# Antibody design against a winged helix-turn-helix regulator

The target is a winged helix-turn-helix transcriptional regulator from Erythrobacteraceae.

Target sequence: MEKMDVVAKLSALAQPTRLEIFLAIASAPNGITSTDVAEQTDTMPNNASVHLSILRNAGLVRSSKSGRSVTYRAELDALRSLSDFLRSAPD

Starting antibody Fv, numbered sequentially along each chain: VH: EVQLLESGGGVVQPGGSLRLSCAASGFDFSSSRMNWVRQAPGRGLEWVSAILASGLLSYYADSVKGRFTISRDNSKNTLYLQMNSLRAEDTAVYYCAKKKRSVDDDTAIRGLSYWGQGTLVTVSS VL: DIVMTQSPLSLPVTPGEPASISCRSSQSLLGDDGFNSLDWYLQKPGQSPQLLIYLASNRFSGVPDRFSGSGSGTDFTLKISRVEAEDVGVYYCMQSVQYPRTFGQGTRLEIK

The two are predicted to dock like this:
């Protein structure tokens, strides 16, 4: 994982509401809809959509269509790579 | 039907510990943010703590931070409040509470619309 | 922390007359979603609190239309157009724009 990818992902998580949204998605292994994310995080649907777009553009979540609803899932490989980067700092 | 049933209240000495439980039924507990709110005798309401549905993040009032720990067991539909280093000012009725699921009526209801009956904690020598 | 200040703290009212309760916050309750995250609760004697108004002005399900909420930013009002005996209790405002959530001190409404 390149340095600029790490910076983009950490920047995307550096907002309290957006972090809660990410955690709701990461805790749903079968995916979660934008409506349910908004509900779980006490976020208005329009604001949740903005946060979800930021998370997707940073490569932290992905979306897929199921009929008329959009389902979000965490990018597990990206999350693992970020975690490995943070743990690899020498002490 | 949403039900919230607090238990574990009692009399404890200053500096002591107590764990409260809130048994939940009639809704999807694992998808719901949960709250503790307290009310000292003859006093007003004080929000105490909240925990995300996942249990990964928790929030506390300044008055209890570092002494109280909110937790949940989603497999048992139970919310907990571990109270350590108890003080006389922690004497209160403790409620668990949650908001109504907004998806059901298309509005973003944020208010605490479901409350338990409360459990009394008395901290006295 | 956001400090919530209610006035009056005690409100004796004659049945059938209007009542008004003020709630002021030390910071704006206007969220980045454009809503004022201010709720009103009633606690009747011997009962758990019940939600009356959410997002400053929306009546919760089953709340009579004699109750109305208004205001924005830092200054909010709950009005009861015609007080009834069942309205006796303590009224609280609470902000939900940030953690920690904070309540006002309460306004005790009593029948004269």
């Amino acid at each position: 994982m390149e340095k600029m990818d790490v910076v983009a992902k950490l920047s995307a998580l550096a907002q309290p509401t957006r972090l809660e949204i990410f955690l709701a998605i990461a805790s749903a292994p079968n995916g979660i809809t934008s409506t349910d994310v908004a509900e779980q995080t006490d976020t208005m649907p329009n604001n949740a959509s903005v946060h979800l777009s930021i998370l997707r553009n940073a490569g932290l979540v992905r979306s897929s269509k199921s009929g008329r609803s959009v389902t979000y899932r965490a990018e597990l490989d990206a999350l693992r790579s970020l975690s490995d980067f943070l743990r690899s700092a020498p002490d | 039907e949403v039900q919230l049933l607090e238990s574990g209240g009692g009399v404890v000495q200053p500096g002591g510990s107590l764990r409260l439980s809130c048994a939940a039924s009639g809704f999807d507990f694992s998808s719901s943010r949960m709250n503790w709110v307290r009310q000292a005798p003859g006093r007003g309401l004080e929000w105490v703590s909240a925990i995300l549905a996942s249990g990964l993040l928790s929030y506390y009032a300044d008055s209890v931070k570092g002494r109280f720990t909110i937790s949940r067991d989603n497999s048992k539909n139970t919310l907990y409040l571990q109270m350590n280093s108890l003080r006389a000012e922690d004497t209160a009725v403790y409620y668990c509470a949650k908001k109504k699921r907004s998806v059901d009526d298309d509005t973003a209801i944020r208010g605490l619309s479901y409350w338990g009956q409360g459990t009394l904690v008395t901290v006295s020598s | 922390d956001i400090v919530m200040t209610q006035s009056p703290l005690s409100l004796p009212v004659t049945p059938g007359e209007p009542a008004s309760i003020s709630c002021r916050s030390s910071q704006s309750l206007l969220g980045d979603d454009g809503f004022n995250s201010l709720d009103w609760y009633l606690q009747k004697p011997g009962q758990s609190p019940q939600l009356l108004i959410y997002l400053a002005s929306n009546r919760f399900s089953g709340v009579p239309d004699r109750f109305s909420g208004s205001g924005s930013g830092t200054d909010f009002t709950l009005k009861i157009s015609r007080v009834e005996a069942e309205d006796v209790g303590v009224y609280y405002c609470m902000q939900s724009v940030q953690y920690p959530r904070t309540f006002g001190q309460g306004t005790r409404l009593e029948i004269k």

All structures here are computer predictions, and all outcomes are calculated from their interfaces, not measured.

## The heavy-chain loops and CDR-L3

Heavy-chain T107I, in CDR-H3, leaves computed binding about level. Threonine has no consistent partner, and the more hydrophobic isoleucine only grazes target M44. The starting antibody remains the working design, the best so far, on which each new design is built.

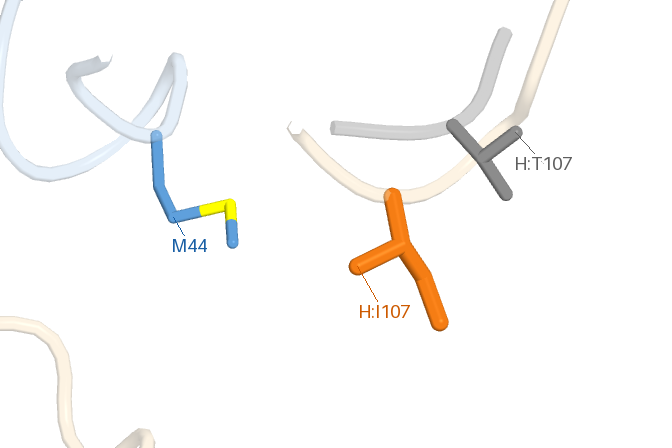
Heavy-chain T107I near target M44, with the old side chain gray, the new one orange and the target blue. Throughout, dashed lines are the polar contacts of just the one model drawn; the text follows the consensus of the predictions, so the two can differ.

Heavy-chain S102D with light-chain R101I is predicted to impair binding severely. In CDR-H3, S102 hydrogen-bonds to target E39 through both backbone and side chain, while R101 of CDR-L3 lies near target D42. The edited antibody cannot be placed reliably. Adding an acid and removing a base beside acidic residues may both hurt, but their effects are not separated.

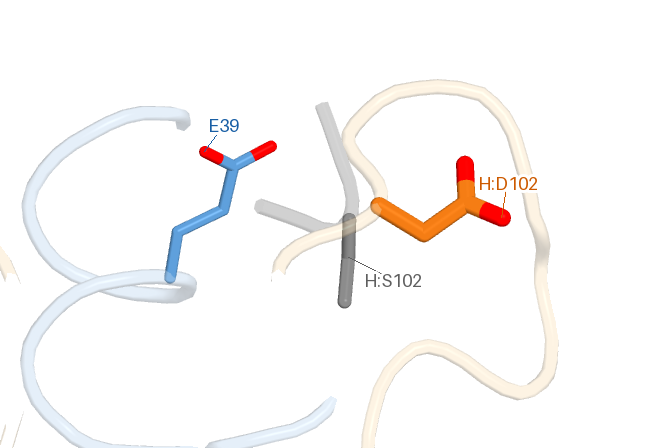
Heavy-chain S102D beside target E39.

With heavy-chain R110I alone, computed binding goes down sharply. This CDR-H3 arginine only brushes target D42, yet without it no dependable binding arrangement emerges. So faint a contact does not explain the drop, although the positive charge may matter.

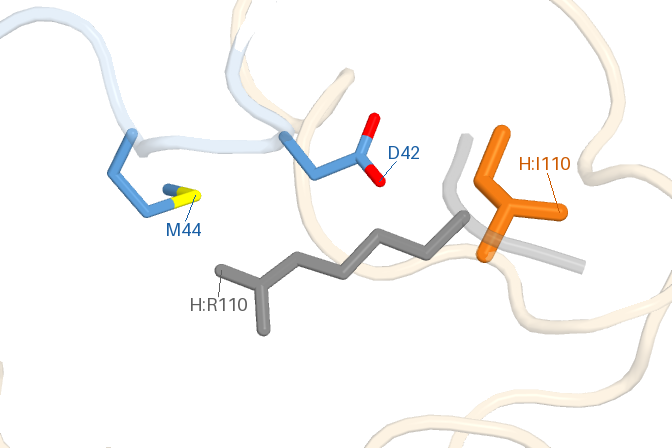
Heavy-chain R110I with target D42 and M44.

Heavy-chain Y59L/R110N is far inferior by the score. Y59, in CDR-H2, hydrogen-bonds to target E20, which a leucine side chain cannot do, and asparagine removes the charge near target D42. The new complex is too uncertain to interpret, and either edit could be responsible.

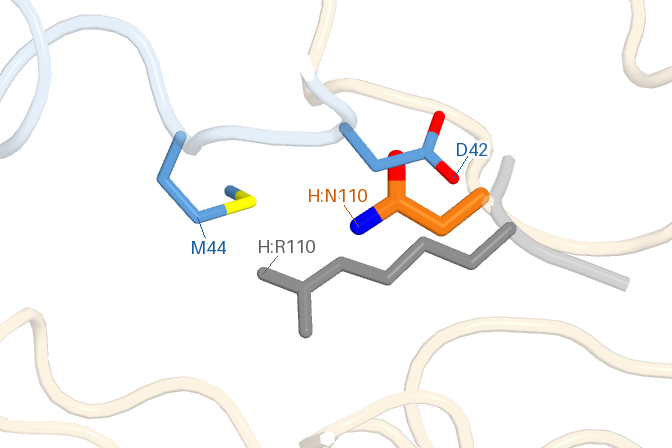
Heavy-chain R110N with target D42 and M44.

Computed binding also goes down steeply with heavy-chain S54D/K100Q. S54 of CDR-H2 just reaches target S27, as K100 of CDR-H3 does target E39, and their replacements give no trustworthy model. Both edits make the antibody more negative, which plausibly suits this acidic surface poorly.

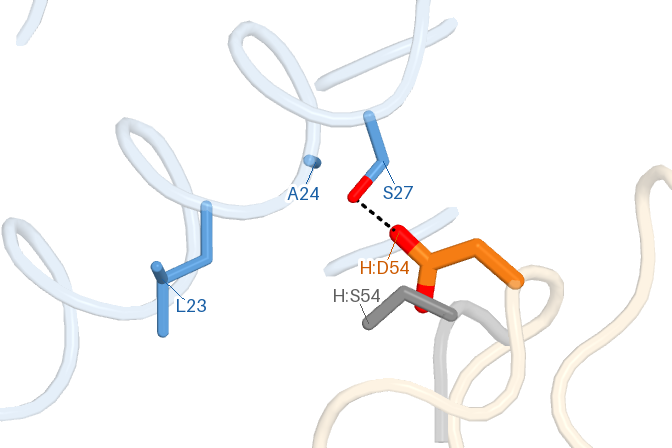
Heavy-chain S54D near target L23, A24 and S27.

## CDR-L1 and CDR-H1

Light-chain D33E makes little difference to predicted binding. This CDR-L1 aspartate rests against target M44. The longer glutamate keeps that contact, hydrogen-bonds to the M44 backbone and reaches target N47, but the extra contacts bring no clear benefit, and the edit is not kept.

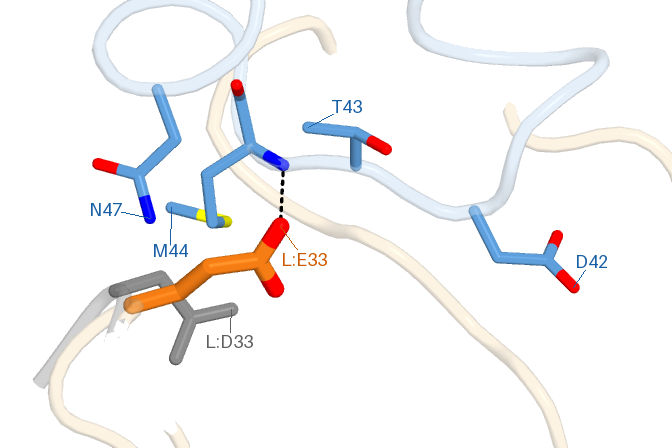
Light-chain D33E with target D42, T43, M44 and N47.

Heavy-chain R33Y with light-chain D32G is inferior by the score. R33, in CDR-H1, forms salt bridges with target E20 and D42, whereas light-chain D32 merely skims target N47. The edited antibody's placement is uncertain. Lost charge pairing is the likelier cause, though it is not isolated.

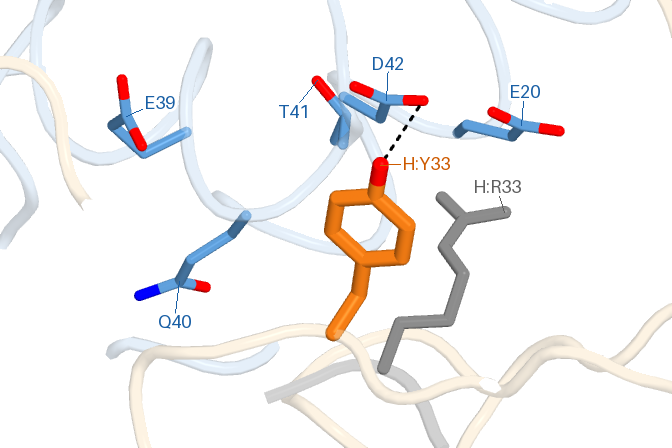
Heavy-chain R33Y among target E20, E39, Q40, T41 and D42.

At the same positions, heavy-chain R33S with light-chain D32Q is predicted to impair binding greatly. Again no reliable complex appears. Serine, like tyrosine, cannot form the salt bridges, which supports a need for positive charge here, although the light-chain edit may contribute.

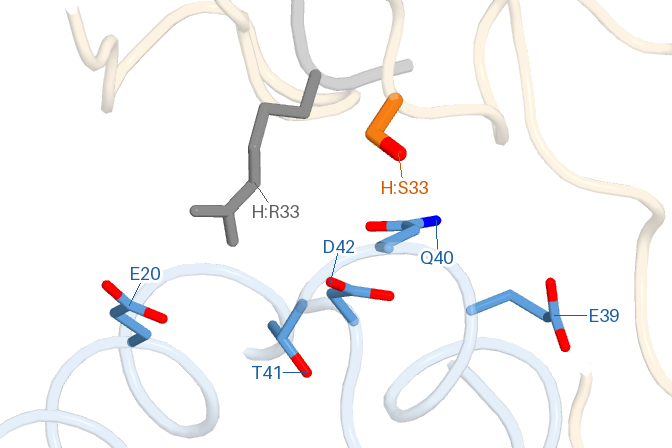
Heavy-chain R33S among target E20, E39, Q40, T41 and D42.

## CDR-H3 and the target stretch from D36 to P45

Heavy-chain R101K/A108I is predicted to improve binding. Lysine preserves the arginine's salt bridge to target D36 and its contact with target E39. Where alanine meets only target M44, isoleucine lies against A38, E39, D42, T43, M44 and P45. Filling this space with a larger, branched side chain is the probable gain, though neither edit is tried alone. Both enter the working design.

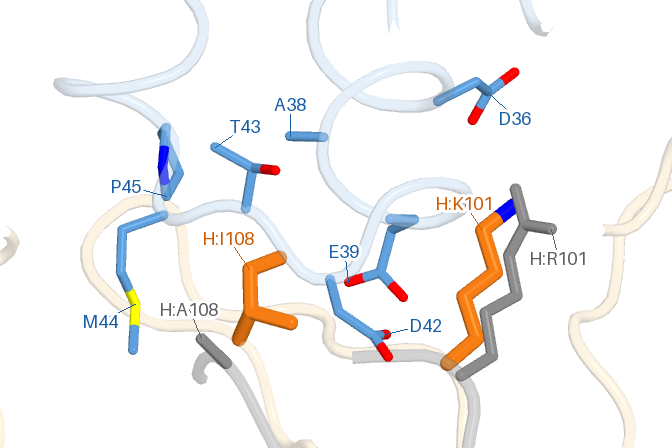
Heavy-chain R101K/A108I with target D36, A38, E39 and D42 through P45.

## The surfaces around target L23 and M44

Computed binding goes down with heavy-chain L57F plus light-chain D33S. In CDR-H2, phenylalanine keeps the leucine's contact with target L23 and adds L19, while the light-chain serine still meets target M44. These contacts do not account for the decline.

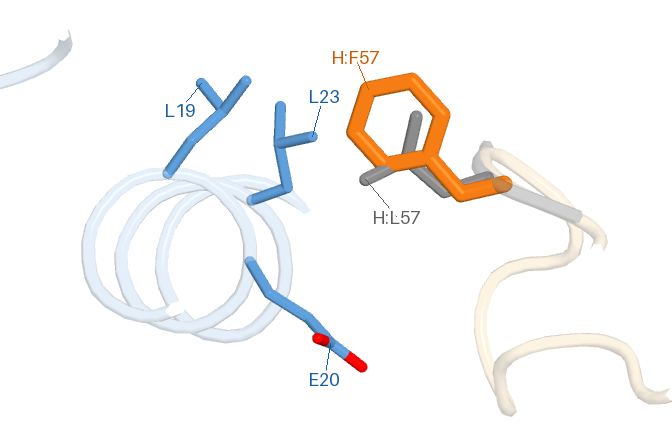
Heavy-chain L57F with target L19, E20 and L23.

Heavy-chain R110N, now by itself, is inferior by the score. In the working design, the arginine leans on target D42 and hydrogen-bonds to its backbone. The shorter, neutral asparagine scarcely reaches D42, and heavy-chain R33 also loses its hydrogen bond to the backbone of target Q40. Arginine may therefore help organize neighboring contacts.

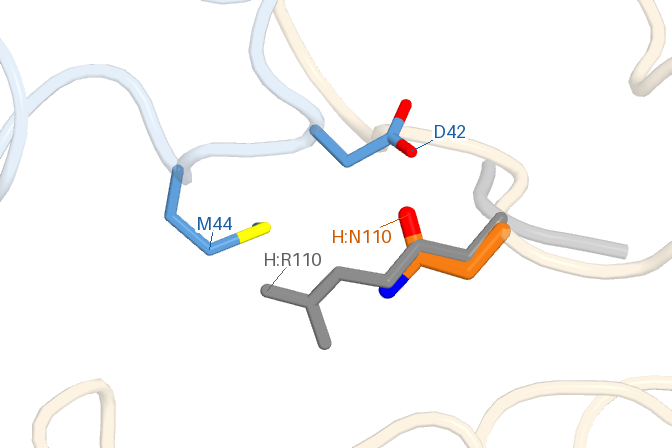
Heavy-chain R110N beside target D42 and M44.

Heavy-chain T107I returns, and this time computed binding goes up. Threonine grazes target M44 and P45, and isoleucine only M44, so the contacts leave the gain unexplained. The edit is neutral in the starting antibody, which suggests it depends on its surroundings, perhaps the adjacent heavy-chain I108. It joins the working design.

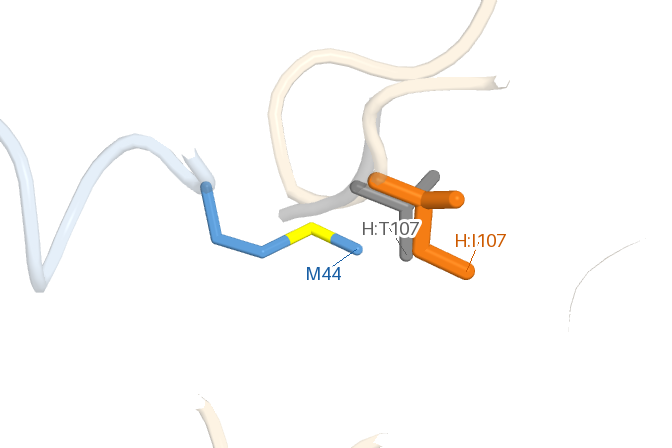
Heavy-chain T107I beside target M44.

Heavy-chain L57G is predicted to impair binding. Leucine here sits against target L19 and L23, while glycine makes no lasting contact. Heavy-chain I108 picks up a contact with target P45, but that apparently cannot repay the lost hydrophobic packing.

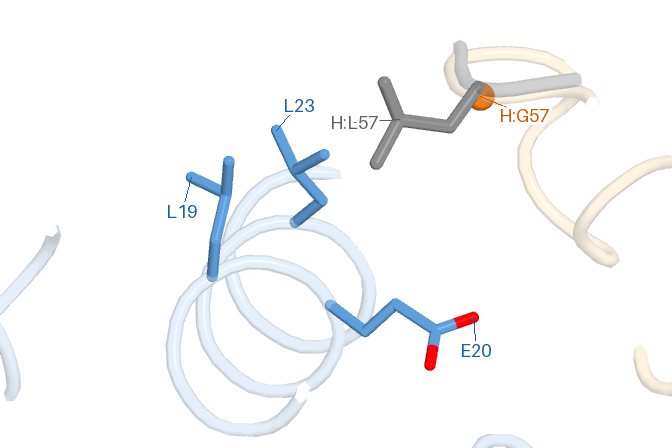
Heavy-chain L57G with target L19, E20 and L23.

The design with heavy-chain L56D and light-chain D32E is inferior by the score. The CDR-H2 edit trades packing against target L23 for a hydrogen bond to target S27. The light-chain glutamate stays peripheral, skimming target Q15 as well as N47. A charge beside the nonpolar L23 is a plausible cost, though the pairing leaves this unproven.

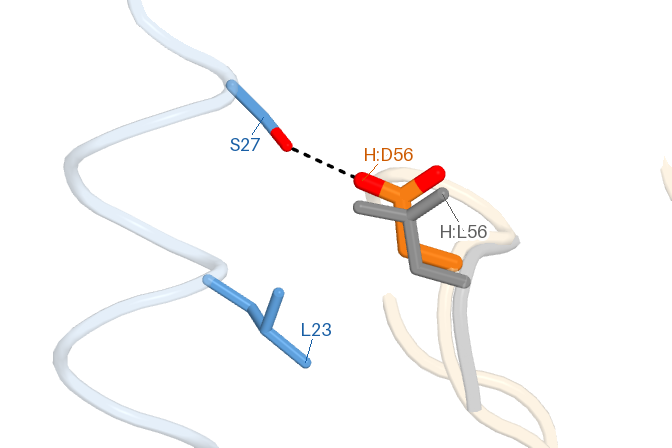
Heavy-chain L56D with target L23 and S27.

## The rim near target M44 and P45

With heavy-chain D105P and light-chain S96T, computed binding goes up. Both old and new CDR-H3 residues only brush target P45, and neither CDR-L3 residue holds a target contact. Elsewhere, heavy-chain K99 gains packing against target E39 and heavy-chain I108 against target P45, while heavy-chain S102 loses its backbone hydrogen bond to E39. Proline may reshape the loop, and shedding an acid may help, but threonine could also act indirectly. Both edits are carried forward.

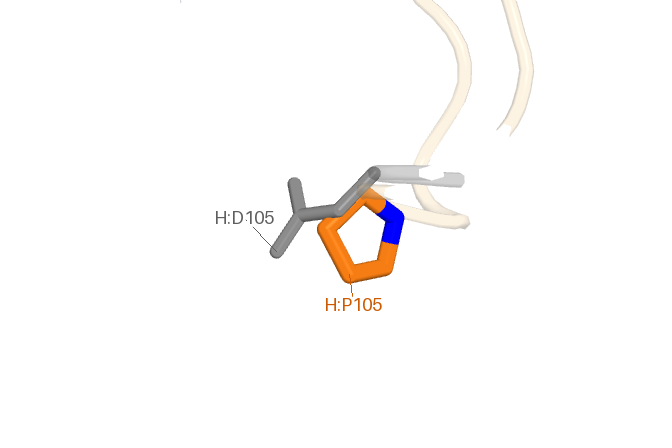
Heavy-chain D105P, with no target residue close enough to be drawn.

Light-chain F35Y leaves computed binding essentially unchanged. Either CDR-L1 ring rests on target M44, so the hydroxyl seems to add little. Heavy-chain K101 regains a salt bridge to target D36 that the working design lacks, without evident benefit. The edit is not kept.

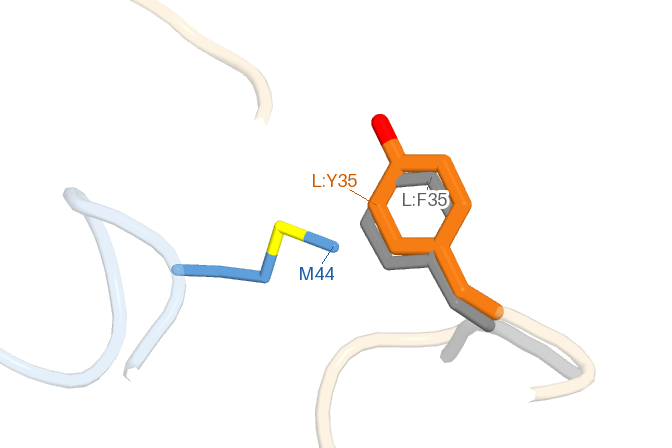
Light-chain F35Y beside target M44.

## The whole interface

The best design carries heavy-chain R101K/D105P/T107I/A108I and light-chain S96T. It is far superior to the start by the score, and its interface is predicted with moderate confidence.

Final sequence: VH: EVQLLESGGGVVQPGGSLRLSCAASGFDFSSSRMNWVRQAPGRGLEWVSAILASGLLSYYADSVKGRFTISRDNSKNTLYLQMNSLRAEDTAVYYCAKKKKSVDPDIIIRGLSYWGQGTLVTVSS VL: DIVMTQSPLSLPVTPGEPASISCRSSQSLLGDDGFNSLDWYLQKPGQSPQLLIYLASNRFSGVPDRFSGSGSGTDFTLKISRVEAEDVGVYYCMQTVQYPRTFGQGTRLEIK

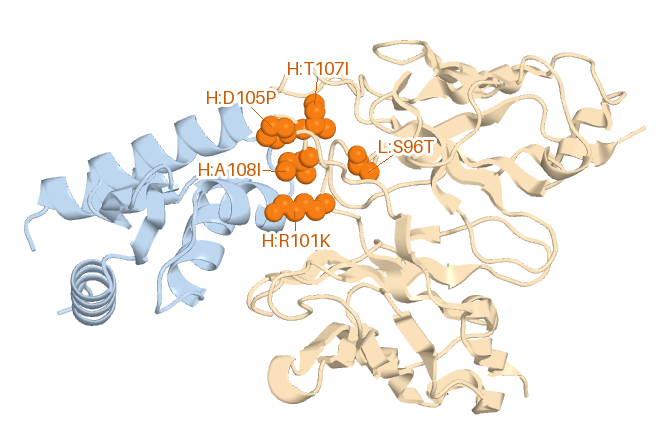
The final complex, with the target pale blue, the antibody pale orange and side chains that differ from the start as orange spheres.

The predictions favor positive side chains facing target E20, E39 and D42. Heavy-chain R33 and K99 and light-chain R101 supply the salt bridges, while heavy-chain Y59 hydrogen-bonds to E20. Heavy-chain R110, bonded to the D42 backbone, is superior to both replacements tried.

Around these charges, the predictions favor nonpolar packing: leucines at heavy-chain 52, 56 and 57 against target E20 and L23, isoleucine at heavy-chain 108 between target A38 and P45, and light-chain L55 and an aromatic at light-chain 35 on target M44. In this setting they also favor heavy-chain I107, and heavy-chain P105 together with light-chain T96, despite little direct contact.

They disfavor designs that strip positive charge from the interface, add aspartate at heavy-chain 54, 56 or 102 (each tried only alongside another edit), or swap heavy-chain L57 for glycine or the bulkier phenylalanine.